The starting design is an antibody Fv modelled against ThiS, a sulfur carrier protein from Corynebacterium, and it sits on the target through its heavy-chain loops. Every structure and binding effect described here is computed, not measured.

Target sequence: MKYTLNGEPRTAAGSVTVADVLEEHTGDAAPKGVAVAVNGEVVPASDWSRVIAEGDGLDILIAVQGG

Starting design: VH: EVQLVESGGGLVQPGGSLRLSCAASGFTSGAYYMNWVRQAPGKGLEWVGEIEGEFAGGTTHYAESVKGRFTISRDDSKNSLYLQMNSLKTEDTAVYYCARMMFYFLGPGPYTYGFDPWGQGTTVTVSS VL: DIVMTQTPLSLSVTPGQPASISCKSSQSLLSSKGYTNLNWVLQKPGQSPQRLIYEVSNRFSGVPDRFSGSGSGTDFTLKISRVEAEDVGVYYCMQVLEYPTFGQGTKLEIK

This is the structural model for those sequences.
Amino acid sequence: MKYTLNGEPRTAAGSVTVADVLEEHTGDAAPKGVAVAVNGEVVPASDWSRVIAEGDGLDILIAVQGG
Amino acid sequence: EVQLVESGGGLVQPGGSLRLSCAASGFTSGAYYMNWVRQAPGKGLEWVGEIEGEFAGGTTHYAESVKGRFTISRDDSKNSLYLQMNSLKTEDTAVYYCARMMFYFLGPGPYTYGFDPWGQGTTVTVSS
Amino acid sequence: DIVMTQTPLSLSVTPGQPASISCKSSQSLLSSKGYTNLNWVLQKPGQSPQRLIYEVSNRFSGVPDRFSGSGSGTDFTLKISRVEAEDVGVYYCMQVLEYPTFGQGTKLEIK
């Protein structure tokens, strides 16, 4: 399955969630100081169990602490 | 799918004011660093200023040439960015572009990919 | 501000021939994180600017492989191995180490 992270191509062997991608790239499935957009729309942390679809674009945005 | 469309350009006298708008579609602009860049007739590109993504603090920064005269703001309900230009000078004559900065958190910290997308531009002419 | 200086400012090239554009910065563009913050932007006639290359040498998706970037520190080069008619326009280098500044632009024409 193919997706993009911060505009760069990525491949996953199977189904992955937003939390799975965050854990792989930051070391934490629920990191502080970030917000996530999928296809340009913000996904709140409560919805990071969302499964990433083929061709989705993920952006890991900067957020102030406490978010 | 993602687009930026500027409007509000026109002819204004020196010392006058003008407000430019930038309507975003296909993404939530308030989450991203948004910028104004201008191009004087027959000249190159000049960065004007930025507004940070709302989650990064939402503060504004300006080029020295416009500081104190120009103000960037956003209206999340309209998914829009604004440039308020006061005390206009003939050297402010330019095409004004809005642009999204591809500035993301990745591993050890933020990384800057540059601008994408750019709007089509709106023309400001400051002339007596 | 970081001053970006391009040479030449104008370039006229026979189709199929190579082109080379130089960009120099007034200070090193190497960040503390090890990134070299130099991008290239193309503005085709009558169009808005468009992204071309990030971090010296990385082509954005859709940019033909005849475009290549190189350099380090303060000295950078954009090369087009075989110029095509669609390549006409103005090329800008841009630093993103701090608030962006652009080179003066290099106008590429077909002769």

Antibody residues carry H: (heavy) or L: (light), target residues have no prefix, and numbering is sequential along each chain. H:Tyr32 and H:Tyr104 rest on the strand residues Asp59 and Leu61, while H:Phe105 pairs its backbone with Ile60. H:Phe55 covers Ala35, Val42 and Ala63. Each mutant is compared with the parent sequence, meaning the best design so far.

## H:Leu106→Pro

H:Leu106 in CDR-H3 only grazes Leu5 and Asn6. What does proline do here?

Result: Computed binding goes up sharply, and the mutant becomes the parent sequence. Proline makes no lasting contact, but the pose shifts. H:Tyr33 now lies against Val64 and hydrogen-bonds to the Ile62 and Val64 backbones, while H:Phe55 loses its bond to Val64. Proline may help by stiffening the loop.

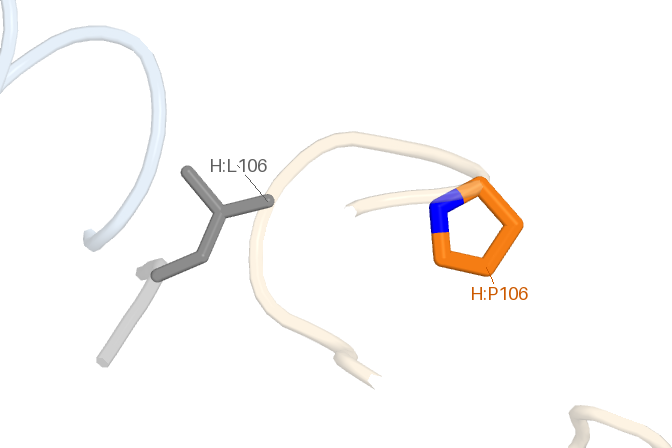
H:Leu106→Pro, with the old side chain (gray) overlaid on the new (orange); target residues, blue in close-ups, are too distant to appear. Here and below, any dashes link polar atoms that lie close in one sampled model; only those that persist from model to model count as bonds in the text.

## H:Phe55→Val

H:Phe55 in CDR-H2 now covers Val34, Ala35 and Leu61 through Ala63. How does valine compare?

Result: Predicted affinity is much lower, and the mutation is dropped. No reliable pose emerges. Valine is probably too small to span this nonpolar patch.

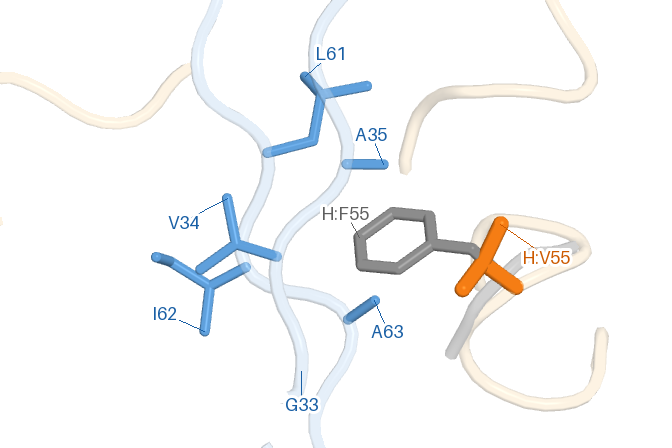
H:Phe55→Val beside Gly33 through Ala35 and Leu61 through Ala63.

## H:Met101→Arg

H:Met101 in CDR-H3 brushes Val64. What happens when it becomes a charged arginine?

Result: The calculation strongly disfavors the mutant, so the parent sequence stands. The antibody cannot be placed with confidence, and so slight an original contact does not explain why.

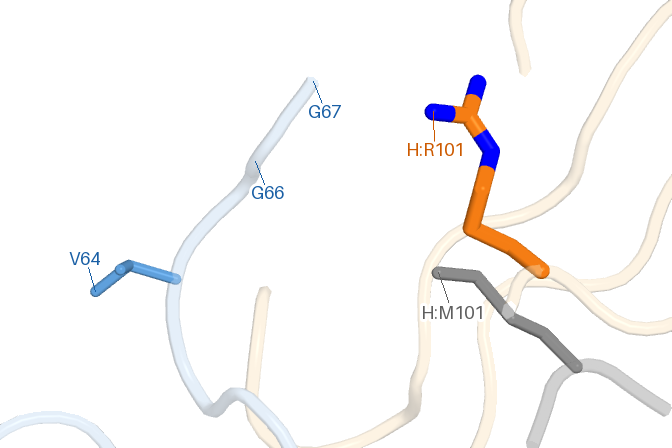
H:Met101→Arg near Val64, Gly66 and Gly67.

## H:Gly109→Asn

H:Gly109 in CDR-H3 shares a backbone hydrogen bond with His25, on a target helix. What follows from adding an asparagine side chain?

Result: Computed binding goes down steeply, and glycine stays. The His25 bond disappears, as do the H:Tyr33 bonds to Ile62 and Val64. The loop may need a backbone shape that glycine adopts more easily.

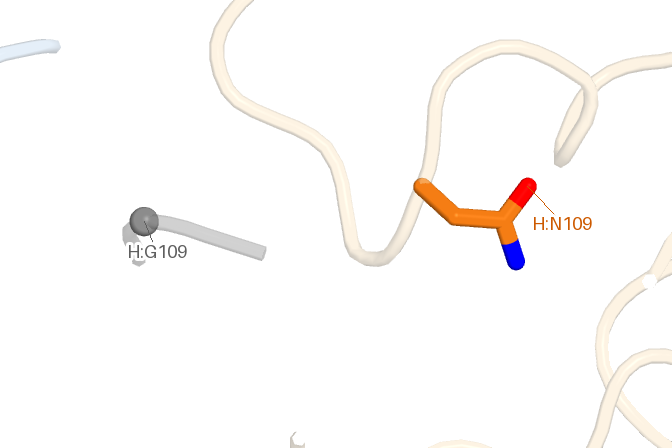
H:Gly109→Asn, with the old binder overlaid on the new pose.

## H:Pro108→Leu

H:Pro108 in CDR-H3 skims Glu24 and His25. How does a larger leucine fare?

Result: Predicted affinity is lower, so proline is retained. Leucine finds no steady partner, the pose moves, and H:Tyr33 loses its bonds to the target backbone, although H:Phe55 regains its bond to Val64. Proline probably contributes by shaping the loop.

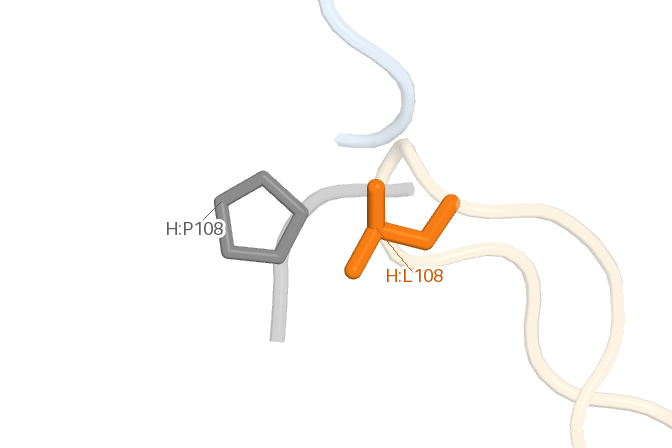
H:Pro108→Leu, with the earlier binder superposed on the new pose.

## H:Tyr104→His

In the parent sequence, H:Tyr104 in CDR-H3 has only a glancing contact with Asn6. What does the smaller histidine ring change?

Result: The mutant is heavily disfavored by the calculation and is set aside. It has no dependable pose. The contacts do not explain this, though tyrosine might support the loop internally.

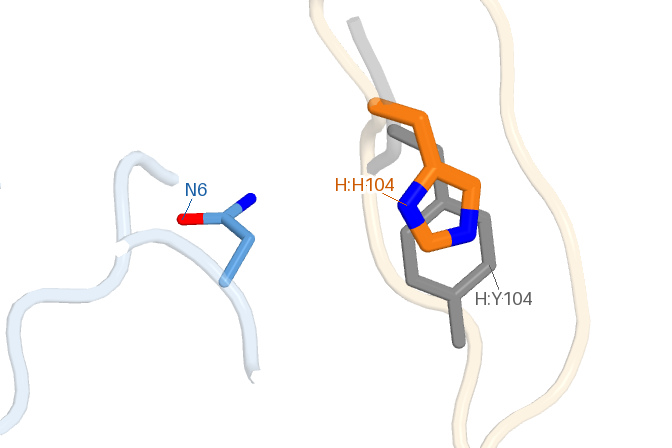
H:Tyr104→His next to Asn6.

## H:Met102→Ser

H:Met102 in CDR-H3 rests against Asn6 and Asp59. How does a small, polar serine suit these neighbors?

Result: There is a large fall in computed binding, and methionine remains. The mutant's placement is uncertain. Although both neighbors are polar, serine probably leaves empty space that methionine fills.

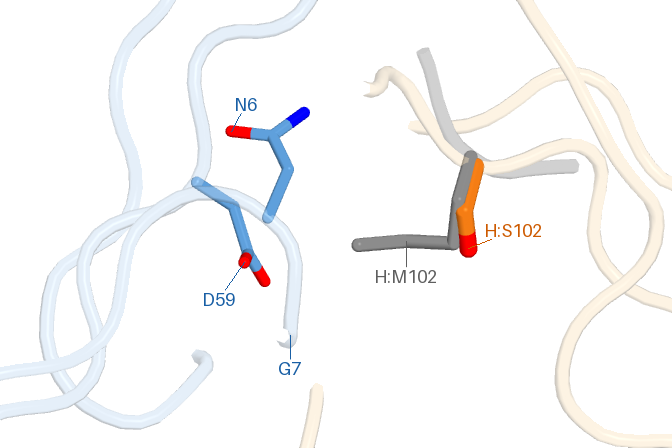
H:Met102→Ser, laid onto the earlier pose beside Asn6, Gly7 and Asp59.

## H:Tyr111→Leu

H:Tyr111 in CDR-H3 leans on Ile62. What if leucine takes its place?

Result: Computed binding goes down, and the mutation is not kept. Leucine has no persistent contact. H:Tyr33 and H:Ala56 now pack against Ile62, but H:Tyr33 loses its hold on Val64. Leucine may lack the ring's reach.

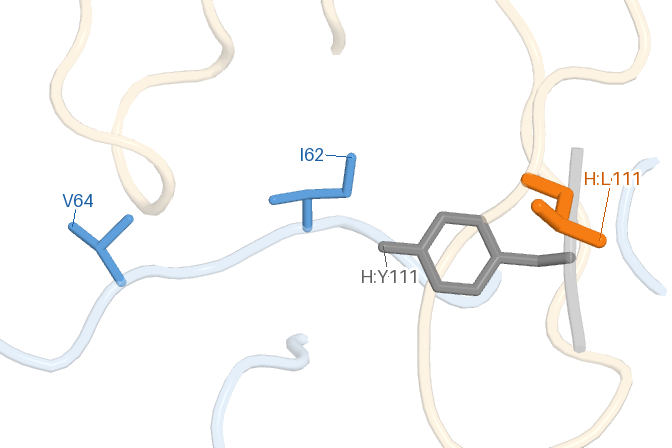
H:Tyr111→Leu with Ile62 and Val64.

## H:Pro110→His

H:Pro110 in CDR-H3 has no stable target contact in the parent sequence. What does histidine do there?

Result: Predicted affinity is higher, making this the new parent sequence. Histidine lightly meets His25, and H:Phe55 extends to Gly33, while hydrogen bonds from H:Thr28 to Glu41 and from H:Tyr33 to Ile62 are lost. These mixed changes offer no clear explanation.

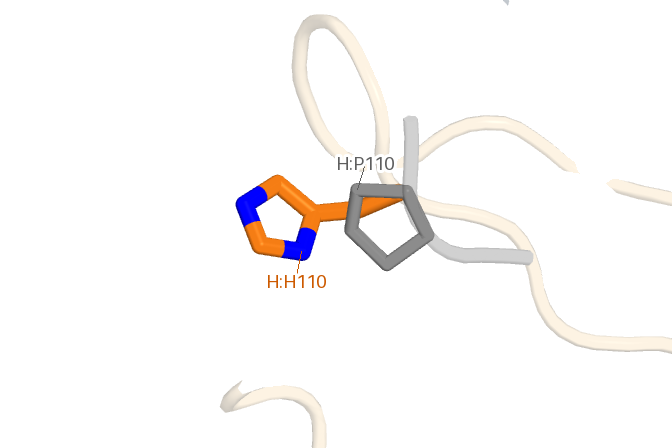
H:Pro110→His, with no target residue near enough to draw.

## H:Phe105→Tyr

H:Phe105 in CDR-H3 nestles among Leu5, His25, Ile60 and Ile62. What is the effect of adding tyrosine's hydroxyl?

Result: Predicted affinity is far lower, and phenylalanine stays. Tyrosine hydrogen-bonds to the Ile60 backbone and still meets both isoleucines, but loses Leu5 and His25. The hydroxyl probably unseats the ring from a largely nonpolar pocket.

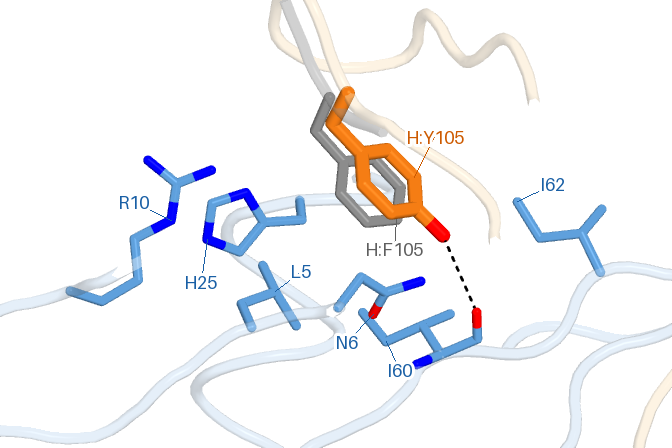
H:Phe105→Tyr among Leu5, His25, Ile60 and Ile62.

## L:Phe60→Lys

L:Phe60 in CDR-L2 just reaches Glu8. What does lysine do beside this acidic residue?

Result: Computed binding is essentially unchanged, and the parent sequence is kept. Lysine forms a salt bridge with Glu8, and H:Phe105 gains contacts with Asn6 and Arg10, but H:Gly109 loses its His25 bond. Gains and losses may cancel.

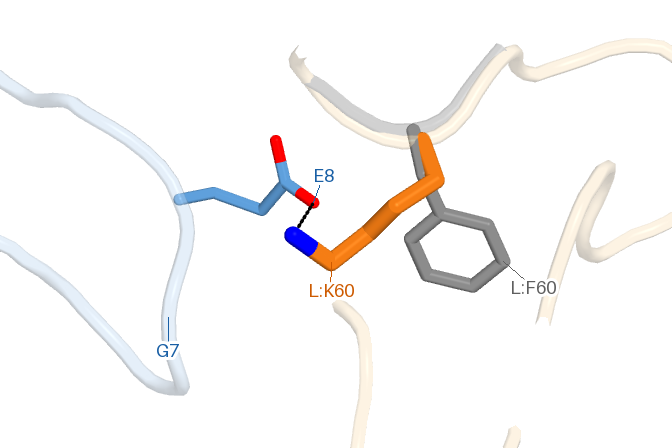
L:Phe60→Lys beside Gly7 and Glu8.

## H:Phe55→Arg

H:Phe55 spans Gly33 through Ala35 and Leu61 through Ala63. How does a long, charged arginine compare?

Result: The mutation is strongly disfavored by the calculation and is discarded. Arginine hydrogen-bonds to the Val34 backbone but packs only against Ala35. Like valine, it probably cannot replace a broad nonpolar face.

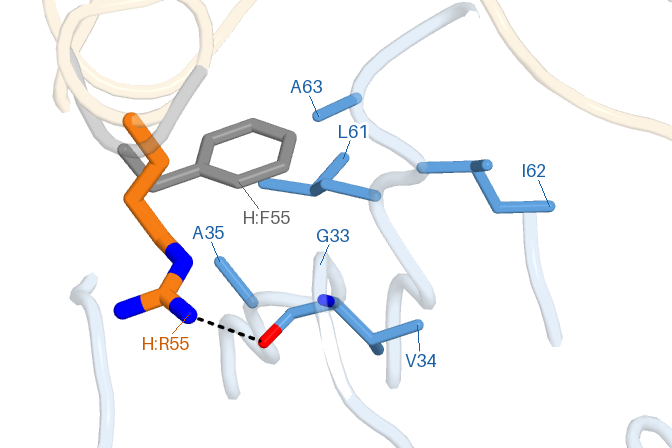
H:Phe55→Arg facing Gly33 through Ala35 and Leu61 through Ala63.

## H:Phe103→Leu

H:Phe103 in CDR-H3 covers Leu61, Ile62 and Val64, and its backbone bonds to Asn6. What changes with leucine?

Result: Computed binding drops a long way, so the ring is retained. Leucine keeps these contacts except Val64, which H:Tyr33 also releases, while H:Phe55 gains a backbone bond there. The larger ring likely helps organize packing around Val64.

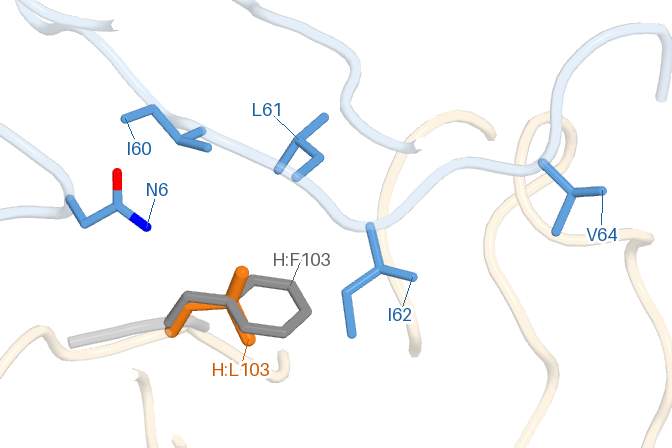
H:Phe103→Leu with Asn6, Leu61, Ile62 and Val64.

## H:Phe105→Thr

What happens if threonine replaces H:Phe105 between Leu5, His25, Ile60 and Ile62?

Result: The mutant has much lower predicted affinity and is not carried forward. No trustworthy pose is found. Threonine is probably too small and polar for the pocket.

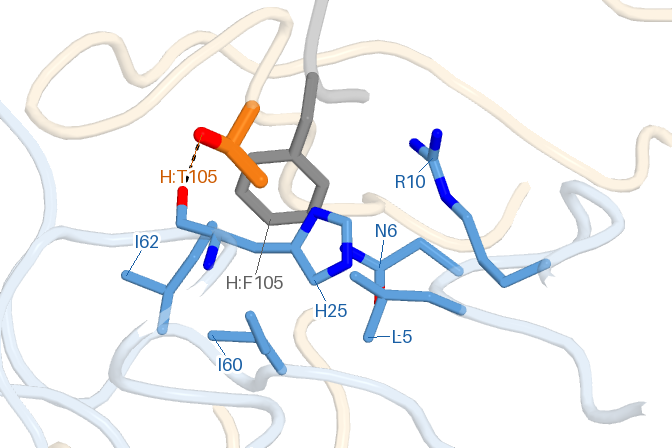
H:Phe105→Thr near Leu5, His25, Ile60 and Ile62.

## H:Phe105→Ile

How does nonpolar isoleucine fare in the same pocket that H:Phe105 occupies?

Result: Computed binding again goes down sharply, leaving the parent sequence in place. Isoleucine touches His25 and Ile60 but misses Leu5 and Ile62. Together, the substitutions here suggest that both ring shape and nonpolar character matter.

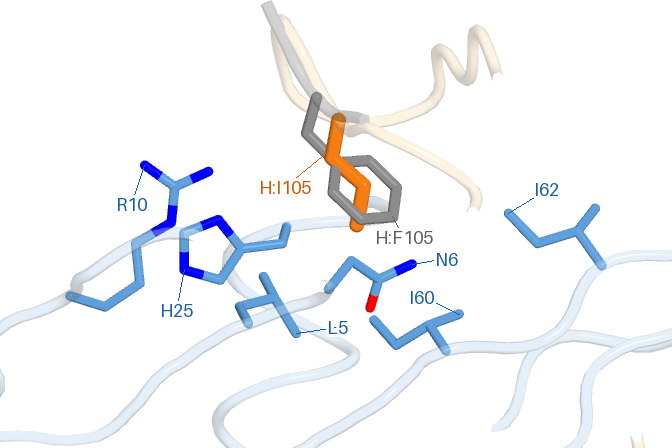
H:Phe105→Ile beside Leu5, His25, Ile60 and Ile62.

## H:Met101→Arg with H:His110

H:Met101 still only brushes Val64. What does arginine do now that the parent sequence carries H:His110?

Result: This time the mutation is favored by the calculation and joins the parent sequence. Arginine lightly contacts Val64 and Gly67, too little to explain the gain. Only H:Pro110→His separates the two backgrounds, suggesting that it changes how the loop accommodates arginine.

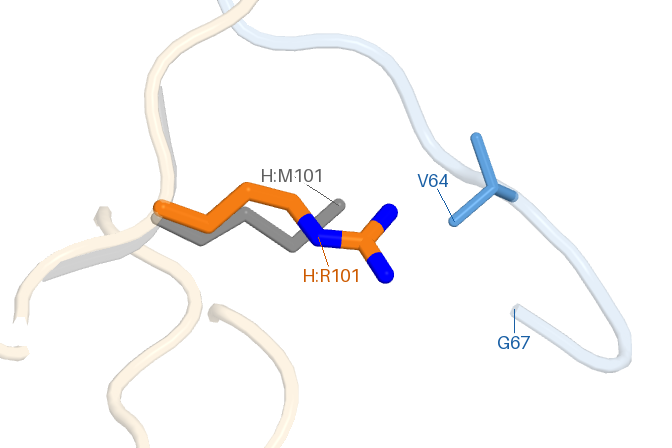
H:Met101→Arg next to Val64 and Gly67.

## L:Leu97→Ile

L:Leu97 in CDR-L3 grazes Gly67. What does its isomer, isoleucine, change?

Result: Predicted affinity stays about level, and leucine is kept. Isoleucine has no steady contact and L:Tyr99 leaves Gly66 and Gly67, while H:Tyr33 recovers its Ile62 bond, perhaps compensating.

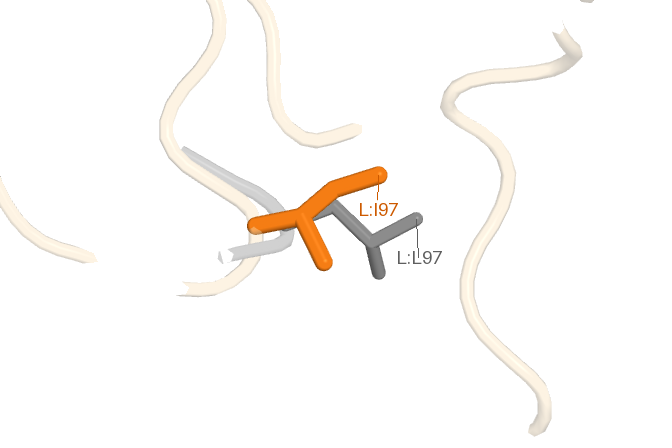
L:Leu97→Ile, with no target residue close enough to show.

## What does this target want from a binder?

The best design is H:Met101→Arg + H:Leu106→Pro + H:Pro110→His, with a confidently modelled interface and far higher predicted affinity than the start.

Final design: VH: EVQLVESGGGLVQPGGSLRLSCAASGFTSGAYYMNWVRQAPGKGLEWVGEIEGEFAGGTTHYAESVKGRFTISRDDSKNSLYLQMNSLKTEDTAVYYCARRMFYFPGPGHYTYGFDPWGQGTTVTVSS VL: DIVMTQTPLSLSVTPGQPASISCKSSQSLLSSKGYTNLNWVLQKPGQSPQRLIYEVSNRFSGVPDRFSGSGSGTDFTLKISRVEAEDVGVYYCMQVLEYPTFGQGTKLEIK

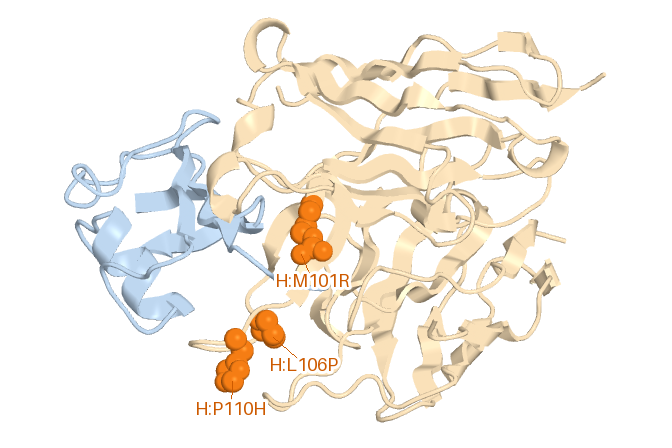
The final complex, with the target pale blue, the binder pale orange and the mutated side chains as orange spheres.

The predictions favor aromatic side chains over the nonpolar stretch from Ile60 to Val64 and its neighbors. H:Phe55, H:Phe103 and H:Phe105 carry this packing, supported by H:Tyr111, while the long H:Met102 lies against Asn6 and Asp59. Polar contacts surround them: H:Tyr32 with Asp59, H:Tyr33 with the Val64 backbone, H:Gly109 with the His25 backbone, and L:Arg51 in a salt bridge with Glu8.

The calculation also favors CDR-H3 residues that hardly touch the target, probably for the shape they give the loop: H:Tyr104, H:Pro106, H:Pro108 and H:His110. H:Arg101 is favored only in the background containing H:His110.

It disfavors shrinking the aromatic residues or H:Met102, replacing H:Gly109 with asparagine, and trading the packing of H:Phe55 or H:Phe105 for a hydrogen bond. Neither light-chain mutation brings a predicted gain, even the one that adds a salt bridge.